# Side-chain changes in a minibinder against nitrogen regulatory protein P-II

Target, bacterial nitrogen regulatory protein P-II: MRKVEIITRPFKLDEVKAALTELGIQGMTVTDVRGFGRQRGHKEVYRGAEYQVDFVPKVKIEVVIADEMVAEIVEAVTNAARTNQIGDGKIFVSPVDEVVRIRTGETGDEAI

Starting minibinder, 90 residues: GRETLRRIRELLERLIDFFLRLPEPKRNEEALGLAIRAKADVENITFVLDLVSFILLRVEGNPQYAEARRILNEIKKVAMELYRKRQAAQ

The site on the target included R9 and the adjoining helical residues P10 to L13, strand residues D32, R34 and P57, and a stretch bearing E44, Y46, R47 and Y51. Binder helices 1 and 2 faced that stretch, while helices 3 and 4 met the region around target F11.

All structures and binding effects here were predicted by computation, and none is an experimental result. Each mutant was compared with the baseline, the best design up to that point.

## D50Q

Predicted binding after D50Q was far worse than that of the starting design. On binder helix 3, D50 had rested against target R9 and P10 and formed a salt bridge with R9. Glutamine removed the charge, a likely cause, although the mutant could not be placed reliably on the target.

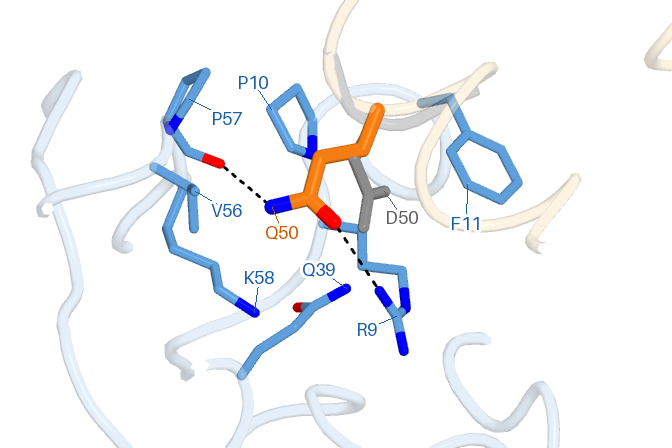
D50Q, with the old side chain in gray, the new one in orange and target residues, including R9, P10 and F11, in blue. Here and below, any dashes link polar atoms that lie close in one sampled model; only those that persist from model to model count as bonds in the text.

## L57R

L57R greatly improved predicted affinity. The leucine on binder helix 3 had only grazed target D32, whereas the longer, positive arginine formed a salt bridge with it. That pairing apparently outweighed the packing lost between binder L20 and target Y46 and between binder F54 and target D32. This mutant became the baseline.

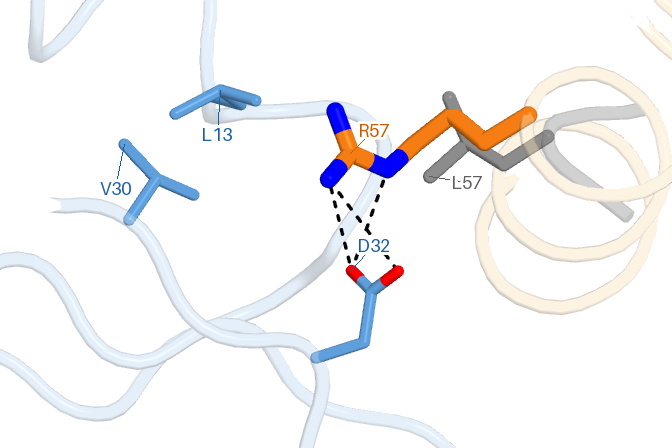
L57R with target L13, V30 and D32.

## L34F/D50E

With L34F/D50E swapped in, the design ended up a far weaker binder in the prediction. L34 on binder helix 2 had lain against target P57, and binder D50 had paired with target R9. Glutamate kept the charge at greater length and phenylalanine added bulk, but no dependable complex emerged to show which mattered.

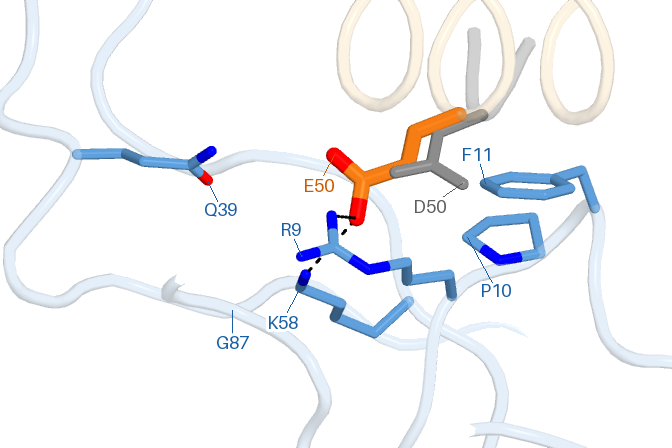
The D50E change among target residues including R9, P10 and F11.

## L51A/R58M

With L51A/R58M, modelled binding improved over the baseline. On binder helix 3, alanine gave up most of the contact with target P57, while methionine removed a positive charge near target R34 and made no lasting contact itself. Binder L20 regained target Y46, and binder F54 settled against target P10 and D32. Relief of repulsion was a plausible reason, but neither change was tried alone. Both were carried forward.

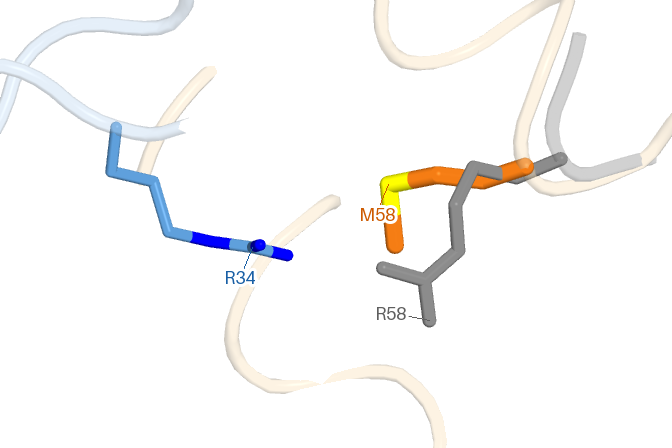
The R58M change beside target R34.

## E30A

E30A was predicted to come out behind the baseline. E30 on binder helix 2 had formed a salt bridge with target R34, which the short, neutral alanine hardly reached. The charge pair therefore seemed useful.

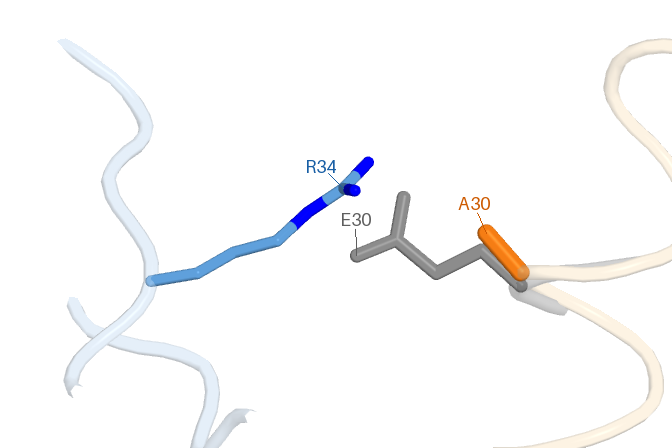
E30A beside target R34.

## K39I

Under K39I, computed binding was better. The lysine on binder helix 2 had only brushed target Y46, but isoleucine packed against it, probably because a branched hydrocarbon suited the aromatic ring. Binder E30 and L34 also gained contact with target F55, and binder F47 with target P57, though binder L20 left target Y46 and binder R37 lost a hydrogen bond to the backbone of target V53. The change joined the baseline.

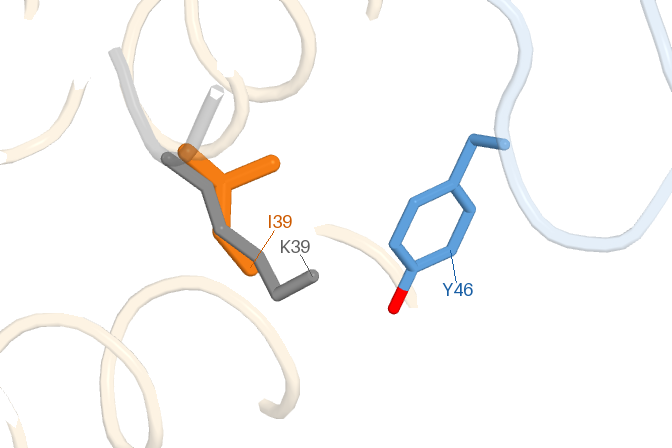
K39I beside target Y46.

## D50W

Predicted binding after D50W was far worse than the baseline's. Tryptophan could not replace the salt bridge to target R9, and its bulk may have fitted poorly beside target P10 and F11. How this mutant would sit on the target remained uncertain.

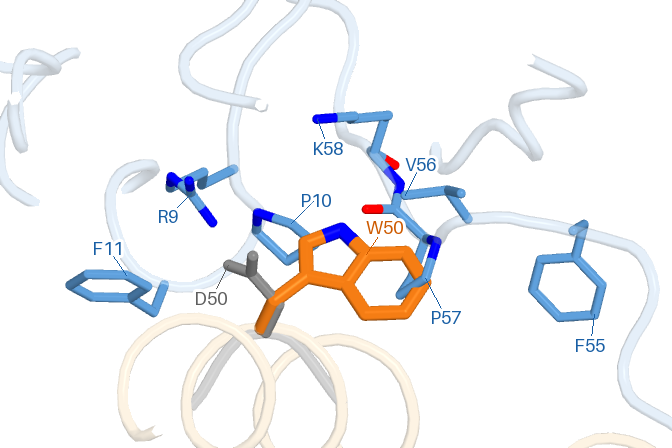
D50W laid onto the earlier design's pose, with target residues including R9, P10 and F11.

## D17R/L49A

D17R/L49A sharply weakened predicted affinity. Reversing the charge on binder helix 1 broke the salt bridge to target R47. On helix 3, alanine still touched target F11 but offered less nonpolar surface. Binder helix 2 also lost contacts with target F55 and E44. Either change, or both, could have been responsible.

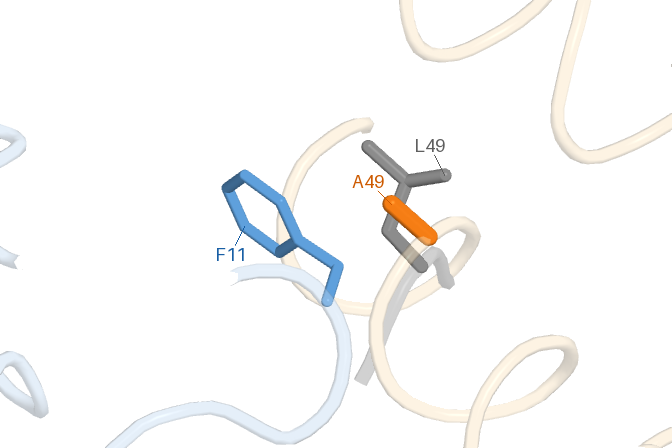
The L49A change beside target F11.

## L49M/S53Q

Swapping in L49M/S53Q gave a weaker predicted binder. Both helix 3 positions kept their partners, with binder M49 on target F11 and binder Q53 on target P10 and F11. Binder R57 lost its packing against target L13, but the contacts otherwise explained little.

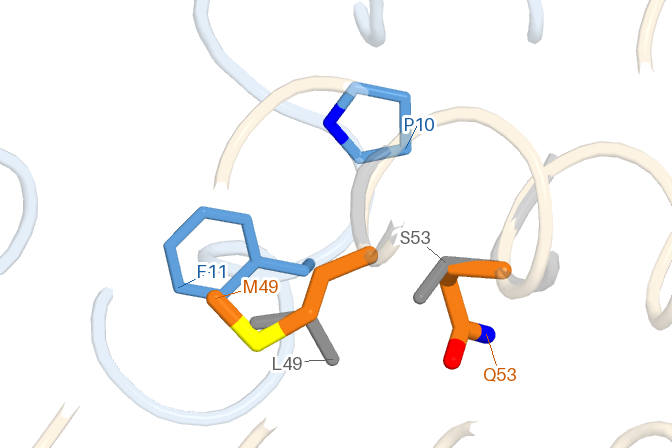
L49M and S53Q with target P10 and F11.

## A40H

With A40H, computed binding held about steady. The alanine on binder helix 2 had touched target E44. Histidine kept that contact and added hydrogen bonds to E44 and the backbone of target V45, perhaps only repaying the cost of taking polar groups out of water. The change was not kept.

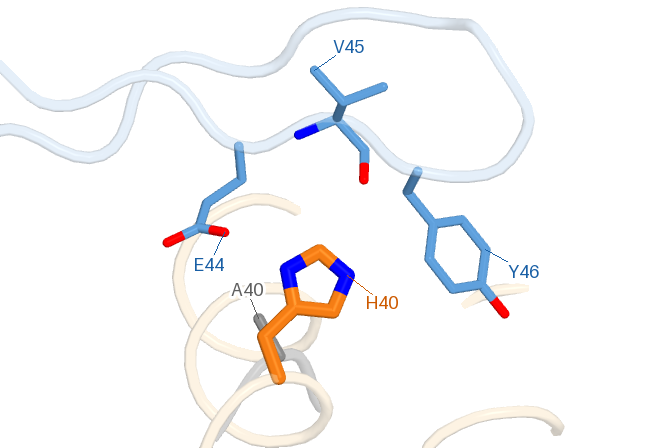
A40H with target E44, V45 and Y46.

## R57P

R57P was expected to fall behind the baseline. Binder R57 had lain against target L13 and paired with target D32, and proline maintained neither contact. Lacking a backbone amide hydrogen, it may also have strained helix 3.

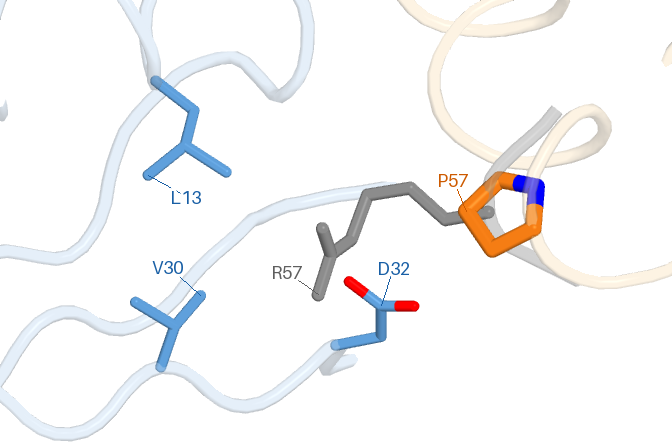
R57P with target L13, V30 and D32.

## D17E/I36E

Under D17E/I36E, modelled binding was worse. Binder E17 kept the negative charge but lost the salt bridge to target R47. On binder helix 2, I36 had spanned target E44, Y46 and Y51, whereas glutamate touched only Y46. Binder D41 also came near the like charge of target E44, and packing on target F55 was lost. The two changes could not be weighed separately.

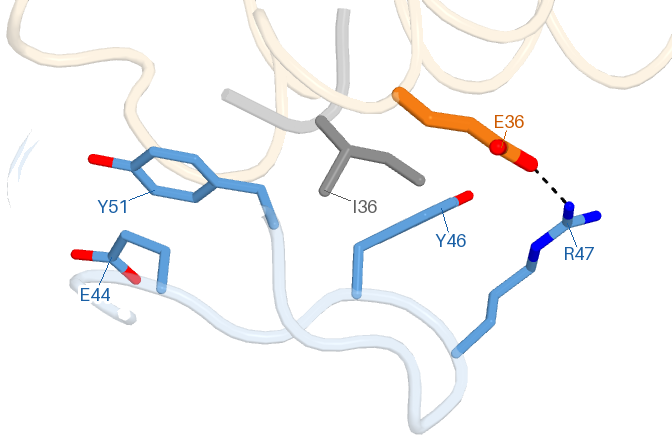
The I36E change with target E44, Y46, R47 and Y51.

## L49Y

Predicted binding after L49Y was far worse than the baseline's. Tyrosine still met target F11, but contacts shifted elsewhere. Binder E30 and L34 left target F55, and binder A40 left target E44, which gained a salt bridge with binder R37. The larger ring may have nudged the binder into a poorer fit.

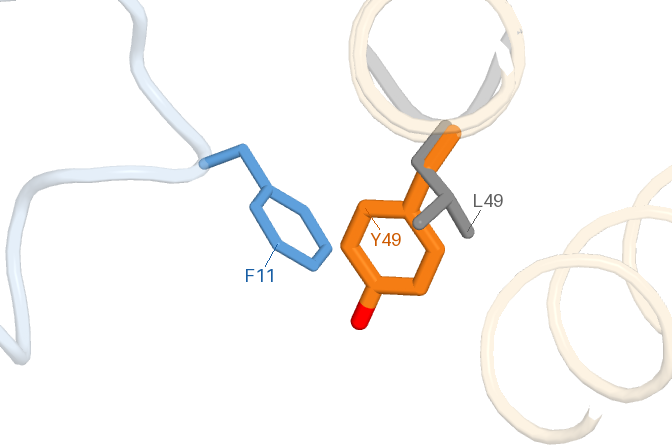
L49Y beside target F11, with the old binder laid onto the new pose.

## I36K

I36K weakened computed affinity. Lysine only skimmed target Y46 and gave up the isoleucine's contacts with target E44 and Y51. Neighboring binder residues also lost target Y51 and F55. Despite the nearby acid, this patch appeared to prefer nonpolar packing to a positive charge.

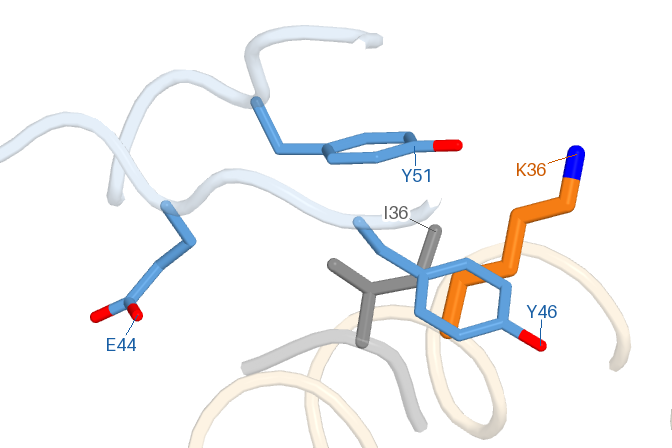
I36K with target E44, Y46 and Y51.

## S53W/Y83E

With S53W/Y83E swapped in, the design was predicted to be a much weaker binder. Binder W53 stayed against target P10 and F11, but binder F54 lost target P10 and binder R57 lost target L13, possibly through crowding. On binder helix 4, E83 kept target F11 but lacked the tyrosine's contact with target T83 and its hydrogen bond to target K12. Both changes may have contributed.

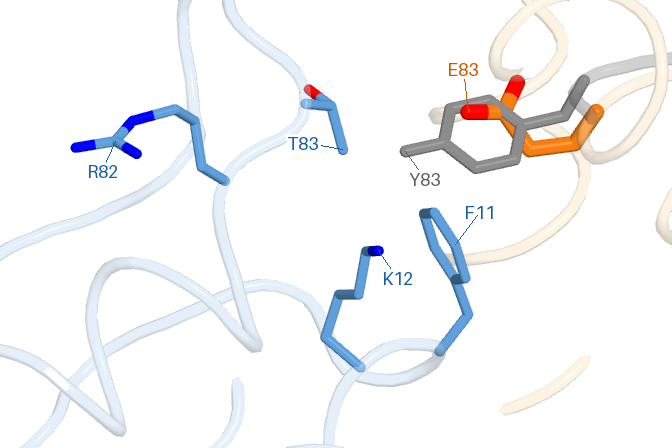
The Y83E change with target F11, K12, R82 and T83.

## F54M

With F54M, modelled binding deteriorated. F54 on binder helix 3 had reached target P10, D32, R34, F55 and P57. Methionine lost R34 and F55, suggesting that a flexible chain covered this surface less well than a broad ring.

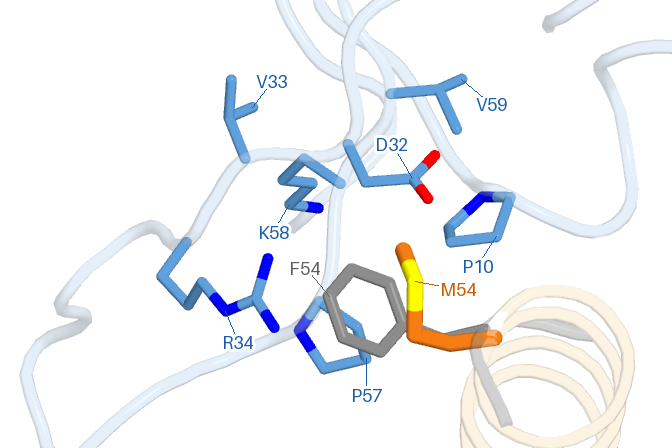
F54M among target residues including P10, D32, R34 and P57.

## L34F

L34F was predicted to come out roughly level with the baseline and was not kept. Phenylalanine stayed on target P57 and traded target F55 for V56, apparently an even exchange. This pointed to D50E as the damaging part of L34F/D50E, although the baseline had since changed.

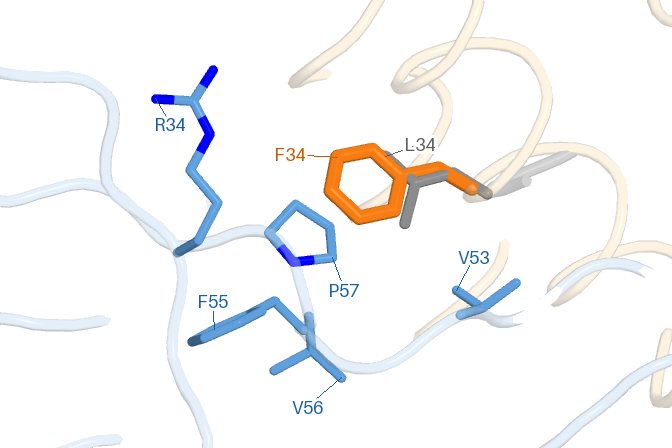
L34F among target residues including F55, V56 and P57.

## D50L

Under D50L, predicted binding was far worse, and no trustworthy arrangement with the target was found. Leucine resembles aspartate in shape but cannot form a salt bridge with target R9. Together with the other replacements, this suggested that the position needed both a negative charge and a short reach.

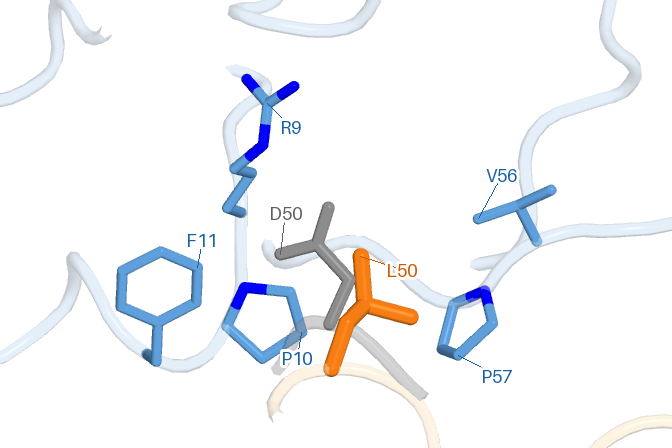
D50L among target residues including R9, P10 and F11.

## F54N

Computed binding after F54N was worse than the baseline's. Asparagine kept target P10 and P57 and formed a hydrogen bond with target R34, but lost the ring's packing against target D32, R34 and F55. The polar bond seemingly did not make up for the lost surface.

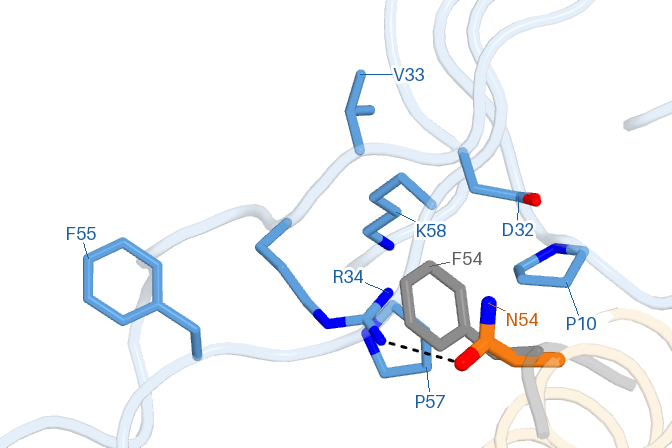
F54N among target residues including P10, D32, R34, F55 and P57.

## The final design and what this target wants

The best design in the series carried K39I/L51A/L57R/R58M. It was predicted to bind far better than the start, with a confidently modelled interface.

Final sequence: GRETLRRIRELLERLIDFFLRLPEPKRNEEALGLAIRAIADVENITFVLDAVSFILRMVEGNPQYAEARRILNEIKKVAMELYRKRQAAQ

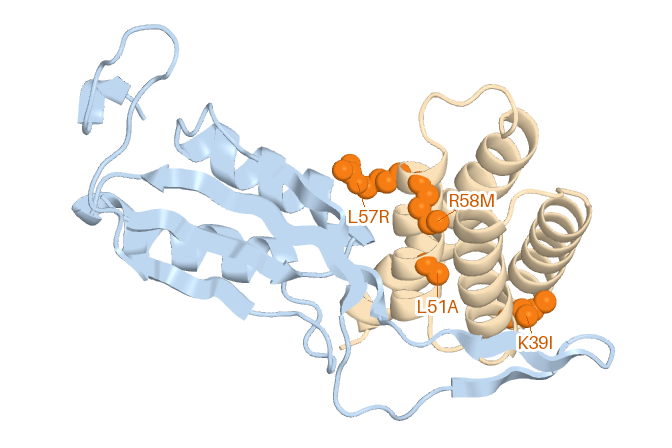
The whole final complex, with the target in pale blue, the binder in pale orange and side chains that differ from the start as orange spheres.

The predictions favored matched charges: above all binder D50 against target R9, along with binder R57 against target D32 and binder E30 against target R34. Binder D17 paired with target R47, and a neutral binder residue 58 was favored together with A51, but these positions were changed only in double mutants.

For packing, the predictions favored isoleucines at binder positions 36 and 39 against target Y46, and an aromatic ring at binder position 54 across target P10, R34 and P57. Around target F11, binder L49, S53 and Y83 fared better than every alternative tried, although only position 49 was changed alone. Binder position 34 tolerated phenylalanine, and position 40 tolerated histidine.

On the binder, the predictions argued against replacing D50 and against a charge at 36, a bulky ring at 49, a smaller side chain at 54 or proline at 57. Added hydrogen bonds alone did not ensure better predicted binding.